The binder covers a mixed surface on a universal stress protein from Actinospica, made up of target strands and the helices and loops around them. The binder itself is a 68-residue minibinder with two helices and two strands.

Target sequence: MESKIVGRVVVGVDGSLGSLEALRFAAAQARLLAAVLVPVLAWRSPGGALAGRRASSAHYNSVLREFAEGDLRRAFEEGLGGPPTDLPVQPWVIMGEPGPVLVQTANRQHDLLIVGAGRRGTIRHALHAGTARYCLAHATCPVIAVPPSPLHAALRSWRSRRQQINHVLDASARPGPLPLPPRSAKDR

Starting binder: MTKEEFKRLVETIPEDFPIDEETEELAAEVAEDLGDDNKTVVALNKIYIDPETGKKYTTPIFIVWRRQ

Here is the predicted structure of the unmutated complex.
Amino acid sequence: MESKIVGRVVVGVDGSLGSLEALRFAAAQARLLAAVLVPVLAWRSPGGALAGRRASSAHYNSVLREFAEGDLRRAFEEGLGGPPTDLPVQPWVIMGEPGPVLVQTANRQHDLLIVGAGRRGTIRHALHAGTARYCLAHATCPVIAVPPSPLHAALRSWRSRRQQINHVLDASARPGPLPLPPRSAKDR
Amino acid sequence: MTKEEFKRLVETIPEDFPIDEETEELAAEVAEDLGDDNKTVVALNKIYIDPETGKKYTTPIFIVWRRQ
Repeated sequence: MESKIVGRVVVGVDGSLGSLEALRFAAAQARLLAAVLVPVLAWRSPGGALAGRRASSAHYNSVLREFAEGDLRRAFEEGLGGPPTDLPVQPWVIMGEPGPVLVQTANRQHDLLIVGAGRRGTIRHALHAGTARYCLAHATCPVIAVPPSPLHAALRSWRSRRQQINHVLDASARPGPLPLPPRSAKDR
Repeated sequence: MTKEEFKRLVETIPEDFPIDEETEELAAEVAEDLGDDNKTVVALNKIYIDPETGKKYTTPIFIVWRRQ
């Protein structure tokens, strides 16, 4: 049985605009591929890995992990309007550098790795950014790099007028999310 | 993933992302920056429509697979 080519869609989450669009894309792909969505948020202690290892500091790391878990929940709220109910989700909060964490997590034969890619409209930045570049260079599964949505700046504009943050729909959650253009009413 | 499985992956990504010459040039640019001859890079244009104005935007996404 070779009809299923992807079993898990692993996606890096850090709360940036690029990672939110990557999360939306990953959820849409997981639905289409009938795969499990695996959001991964990597965290580390302030001051780098050495700070996280010193200090018999199990309590300190526990607090940082709780903050990271909160960041992941916020990413679901902002990116998807809350945890999805129509696909299986296996979220991970893992201490380590984001690139290595993602590559090590997405190490199975039928994995697909999705990462946010730089600032809006800059491919060069995505190729030089730490996490995205690392994954594109080192992953052993296919990688999709997703730039931020061009619509996000426009939606922030709407926010100051009548926008509902909690109801900003995930335009990338469905392929072709707008089935019809606006009607041809003039005076736009 | 085999070459045939990768082609199937690309084909299952939503079809509102046509490949054109500009997109292929972007994929080649990404491949050059990665510097790995065993990697295949595909770029697709994802289409976004502003729900208020109907204005259309495109943004490339990049798919990278290392041949084995």

Structures and outcomes alike come from computation, and no affinity is measured. Each mutant is built on the baseline, the best design so far. Mutated positions always belong to the binder.

## Mutant 1

Asp33 to Glu, with Phe62 to Tyr. Predicted verdict: loss. In the second strand, Tyr62 keeps its backbone hydrogen bond with target Ala145 but leaves target Ile123, perhaps because a hydroxyl suits that greasy spot poorly. Glu33, in the second helix, gains a backbone hydrogen bond to target Arg133. The starting design remains the baseline.

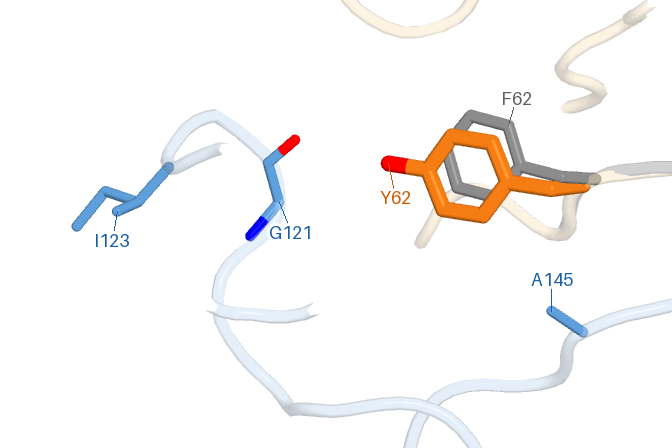
Phe62 to Tyr near target Ile123 and Ala145, with the old side chain gray, the new one orange and target residues blue. Only one of the repeated predictions is pictured each time, with dashes for its possible hydrogen bonds; only those that persist from model to model count as bonds in the text.

## Mutant 2

Relative to the baseline, Pro14 to Arg plus Phe17 to Tyr gives a better predicted binder. Loop residue Tyr17 settles against target Phe25, an aromatic pairing that Phe17 did not hold steadily. Arg14 finds no lasting partner, but the first helix adds contacts with target His110 and Pro142. Neither mutation can be credited alone, and both carry forward.

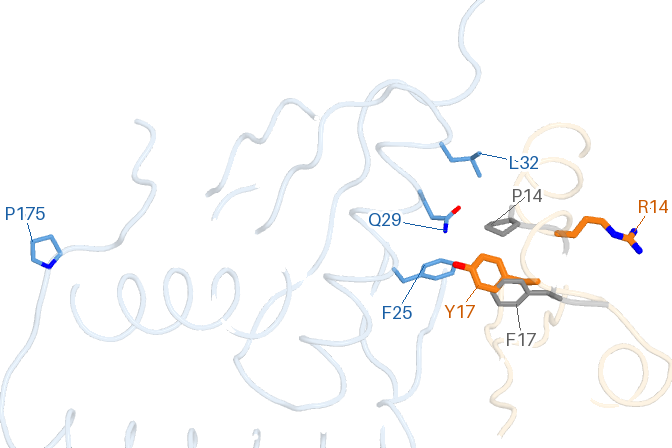
Pro14 to Arg and Phe17 to Tyr, with target Phe25, Gln29 and Leu32.

## Mutant 3

The next variant carries Lys39 to Ala and Thr40 to Ile, both in the first strand. It is predicted to bind about as well as the baseline, which stays. Ala39 drops a hydrogen bond to the backbone of target Leu136, but binder Arg66 picks one up, possibly compensating. Position 40 has no steady contact either way.

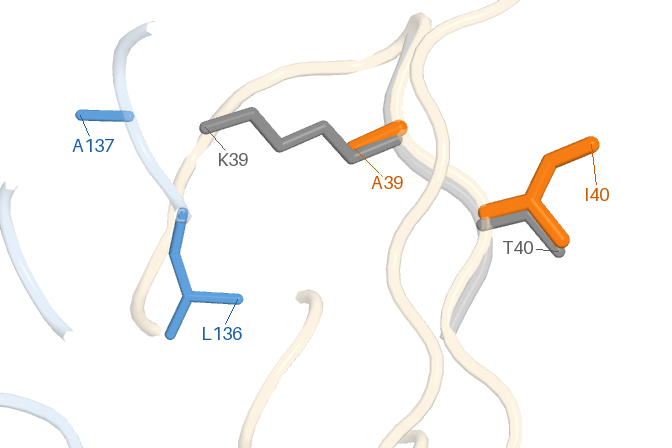
Lys39 to Ala and Thr40 to Ile, with target Leu136 and Ala137.

## Mutant 4

Arg8 to Lys, Tyr17 to Phe and Ile61 to His. Predicted verdict: loss, so none is kept. Lys8 loses a salt bridge to target Glu2, while Phe17 still reaches target Phe25. In the second strand, His61 keeps isoleucine's contacts with target Phe25 and Val146 and adds Pro147, but a polar ring may be costly among such nonpolar neighbors.

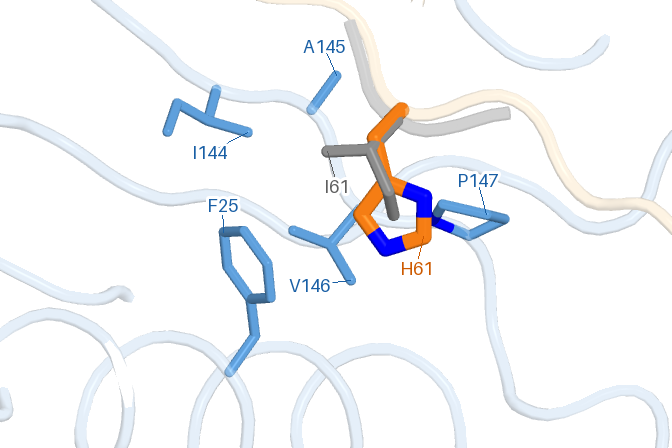
Ile61 to His, with target Phe25, Val146 and Pro147.

## Mutant 5

Ile13 to Val with Asp33 to Lys yields a poorer predicted binder, and the baseline stands. In that baseline, Asp33 forms a salt bridge with target Arg124 and a hydrogen bond to His128. Lysine loses both, plausibly repelled by the arginine, and neighboring helix contacts with target Ile123 and Leu127 also go. Position 13 only grazes the target with either side chain.

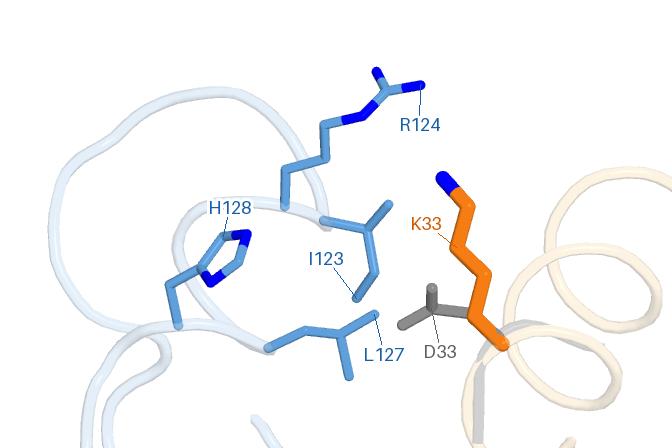
Asp33 to Lys, with target Arg124, Leu127 and His128.

## Mutant 6

With Glu5 to Asp and Leu9 to Trp in the first helix, predicted binding is neither stronger nor weaker. The shorter Asp5 loses the hydrogen bond to target His110. Trp9 keeps target Leu33 and Leu112, trading Ile5 and Pro142 for Ile144 and a hydrogen bond to Gln29. This hydrophobic patch seems able to take a larger side chain, but the baseline is unchanged.

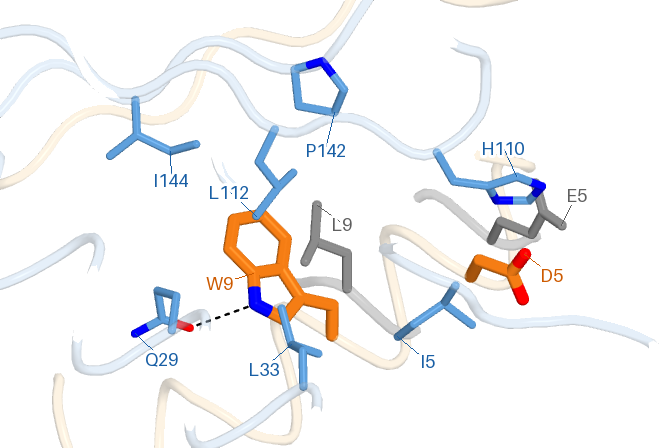
Glu5 to Asp and Leu9 to Trp, with target Gln29, Leu33, His110 and Leu112.

## Mutant 7

Met1 to Phe, Pro60 to Ala and Ile63 to Gln. Predicted verdict: a large loss, and all are dropped. Phe1 preserves methionine's contacts and adds target His110, while position 60 stays marginal. Gln63 still lies against target Ile144, so an amide now occupies a hydrophobic strand contact. That mismatch may matter, though the contacts hardly explain so large a fall.

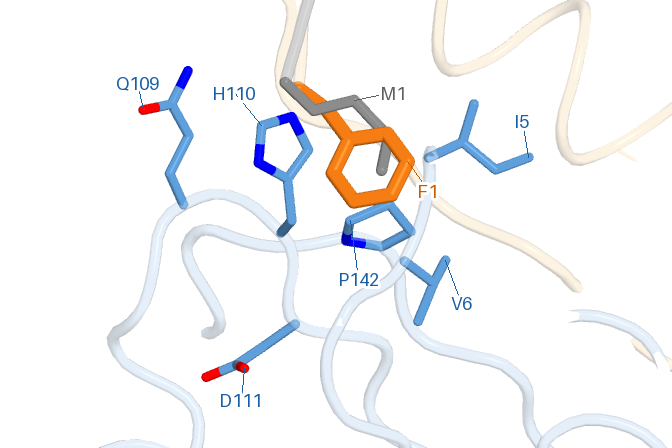
Met1 to Phe, with target Gln109, His110 and Pro142.

## Mutant 8

Together, Leu9 to Trp, Ile13 to Tyr and Leu26 to Ala make a far poorer predicted binder, which is discarded. The binder shifts: Trp9 leaves the hydrophobic patch for target Leu180 and Pro181, Tyr13 brushes Leu178, and Ala26 loses leucine's hold on Ile123. Since mutant 6 tolerates Trp9, the other mutations or the combination are likelier causes.

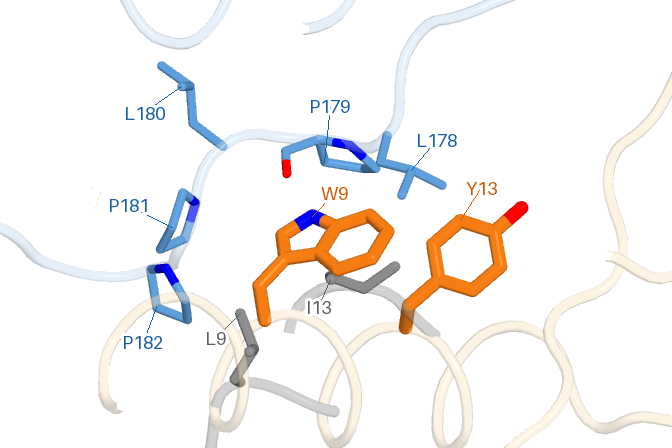
Leu9 to Trp and Ile13 to Tyr near target Leu178, Leu180 and Pro181, with the old binder laid onto the new pose.

## Mutant 9

This variant combines Asp20 to Thr, Lys39 to Ala and Lys46 to Asn. It is predicted to be the stronger binder and becomes the baseline. The contacts do not readily say why. Loop position 20 has no steady partner, and Asn46, in the first strand, gives up a salt bridge to target Glu21. As in mutant 3, binder Arg66 takes over the hydrogen bond to target Leu136, and binder Thr59 reaches target Pro150.

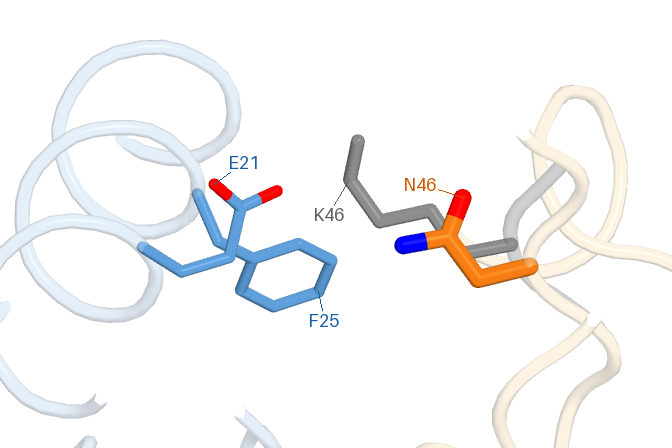
Lys46 to Asn, with target Glu21 and Phe25.

## Mutant 10

Thr40 to Ile, with Asn46 to Arg. Predicted verdict: neutral, so the baseline holds. Arg46 restores a salt bridge to target Glu21, and Ile40 again has no steady contact. The charge pair appears to be worth little, perhaps because it barely repays the water each partner must shed.

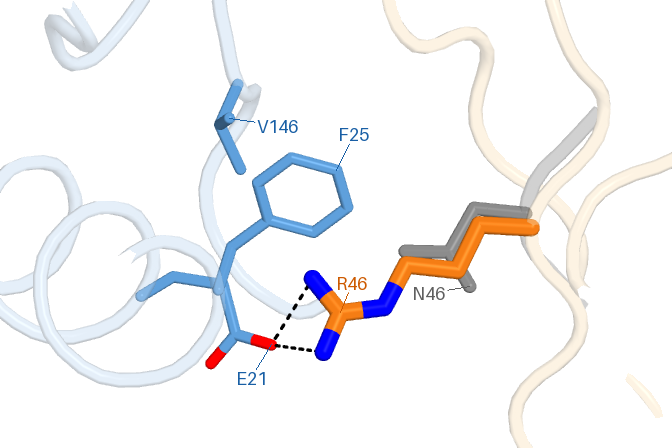
Asn46 to Arg, with target Glu21, Phe25 and Val146.

## Mutant 11

Leu9 to Met and Arg66 to Val produce an equivalent predicted binder and are not retained. Met9 stays on target Leu112 and Pro142, exchanging Ile5 and Leu33 for Val6. At the end of the second strand, Val66 cannot make arginine's hydrogen bond to target Leu136. Binder Trp65 gains one to the backbone of target Thr140, which may offset that.

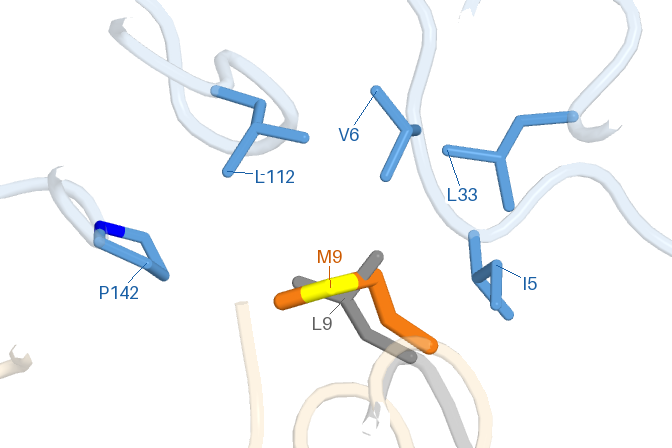
Leu9 to Met, with target Val6, Leu112 and Pro142.

## Mutant 12

The variant with Glu5 to Arg and Glu52 to Met is expected to bind much like the baseline, which remains. Despite the reversed charge, Arg5 keeps target Ile5 and His110 and adds a hydrogen bond to the backbone of Lys4. Loop residue Met52 forfeits a salt bridge to target Arg156. Either both changes matter little or they cancel.

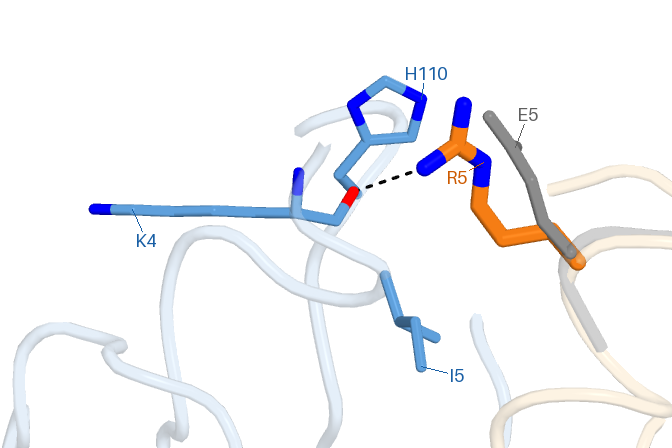
Glu5 to Arg, with target Lys4, Ile5 and His110.

## Mutant 13

Asn46 to Pro, Tyr48 to His and Arg66 to Asp. Predicted verdict: a large loss, and none is kept. Tyr48, in the first strand, hydrogen-bonds to target Glu21 and rests on Ser149, Pro150 and Leu151, whereas His48 merely brushes Glu21. Pro46 and Asp66 have no steady contacts, and the binder moves. Losing the tyrosine is a plausible cause, as is a proline distorting the strand.

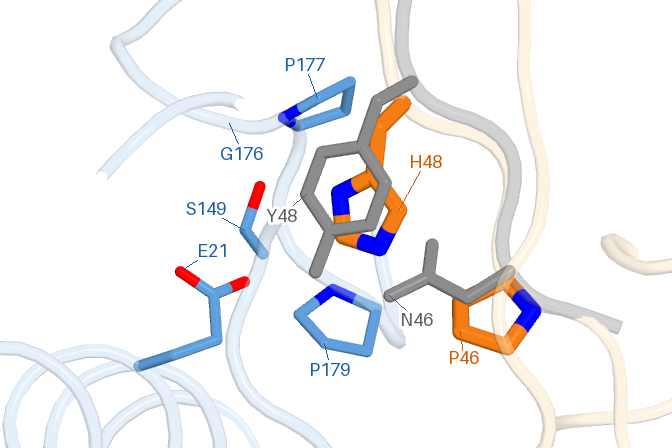
Tyr48 to His and Asn46 to Pro near target Glu21 and Ser149, with the old binder laid onto the new pose.

## Mutant 14

Against the baseline, Tyr17 to Leu with Asp33 to Asn makes a poorer predicted binder and is set aside. Leu17 still meets target Phe25, though without ring-to-ring packing. Uncharged Asn33 loses the salt bridge to target Arg124 and lies against Leu127 instead. This echoes mutant 5, although neither isolates position 33.

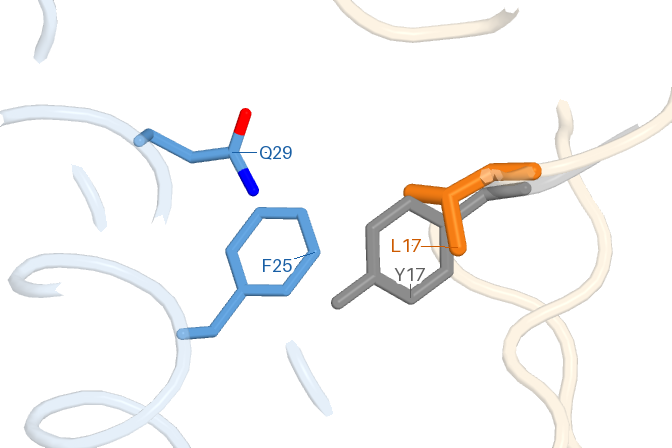
Tyr17 to Leu, with target Phe25 and Gln29.

## Mutant 15

This variant takes Phe6 to Val, Tyr17 to His and Phe62 to Trp. Its predicted binding is far weaker, so the baseline stays. Val6 keeps target Pro142, but His17 loses Phe25. Trp62 touches more than phenylalanine does, adding target Ala126 and Pro147, yet the binder shifts and its first helix lets go of target Ile5. The bulkier ring may be accommodated at the expense of the overall fit.

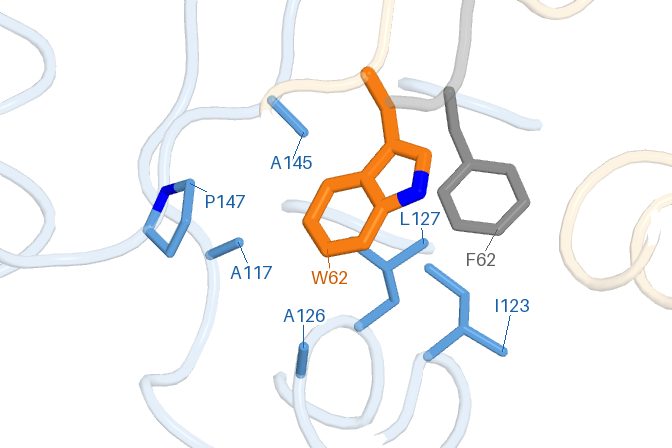
Phe62 to Trp, with target Ile123, Ala126, Leu127 and Pro147.

## Mutant 16

Glu29 to Asn, Ile61 to Glu and Val64 to Ile. Predicted verdict: a large loss, and all are dropped. Asn29, in the second helix, loses only a glancing contact with target Arg124. Ile64 keeps valine's packing on target Leu136 and backbone bond with Val143. Glu61 puts a charge against target Phe25 and Val146, the likeliest cost, and consistent with the histidine in mutant 4.

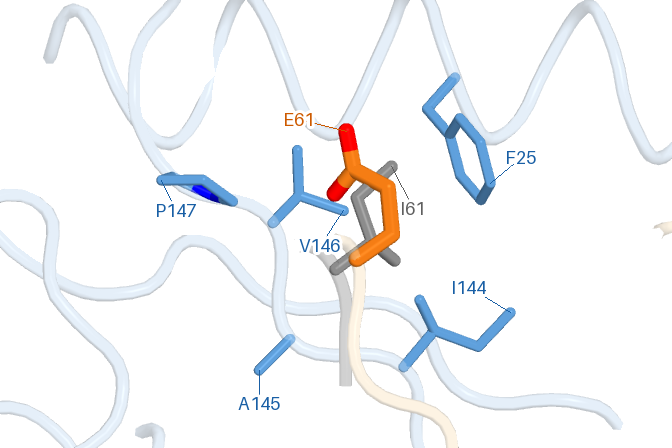
Ile61 to Glu, with target Phe25, Ile144 and Val146.

## Mutant 17

Tyr57 to Arg with Ile63 to Val, both in the second strand, gives a poorer predicted binder and is not kept. Val63 still contacts target Ile144, but Arg57 abandons Pro150 and Leu151. Binder Tyr48 also loses target Glu21 and Ser149, suggesting that the two tyrosines support each other.

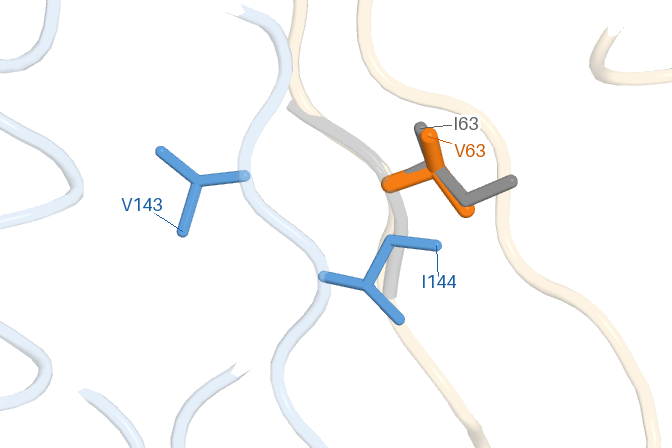
Ile63 to Val, with target Val143 and Ile144.

## What this target wants

The best design is mutant 9, predicted to bind far better than the start, with a confidently modelled interface. It carries Pro14 to Arg, Phe17 to Tyr, Asp20 to Thr, Lys39 to Ala and Lys46 to Asn.

Final binder: MTKEEFKRLVETIREDYPITEETEELAAEVAEDLGDDNATVVALNNIYIDPETGKKYTTPIFIVWRRQ

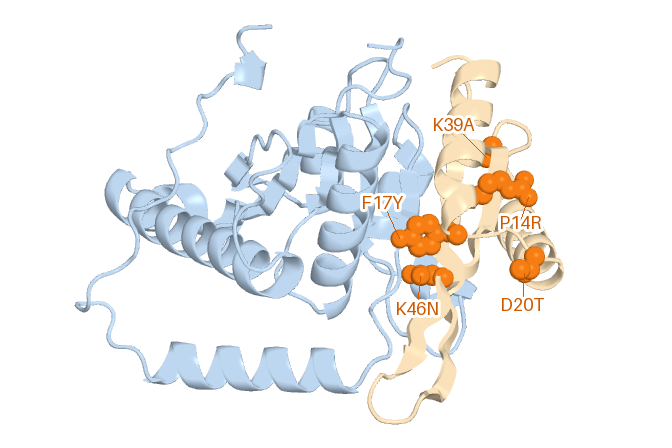
The final complex, with the target pale blue, the binder pale orange and side chains that differ from the start as orange spheres.

Every mutant combines changes, so preferences at single positions are inferences. The predictions favor a binder strand that pairs through the backbones of Phe62 and Val64 with target Ala145 and Val143. Its side chains should be nonpolar: Ile61 against target Phe25, Phe62 against Ile123 and Leu127, and Ile63 against Ile144.

Around that strand, they favor binder Tyr48 and Tyr57 on target Pro150 and Leu151, Tyr17 on target Phe25, and Asp33 opposite target Arg124. Position 9 suits a sizeable hydrophobic side chain near target Leu112, with leucine, methionine and tryptophan all accommodated. Position 5 tolerates either charge, and salt bridges from 46 and 52 appear optional.

The changes to avoid are those that recur in weaker predicted binders: polar or charged residues at 61 or 63, larger rings at 62, and replacement of Asp33 or the interface tyrosines.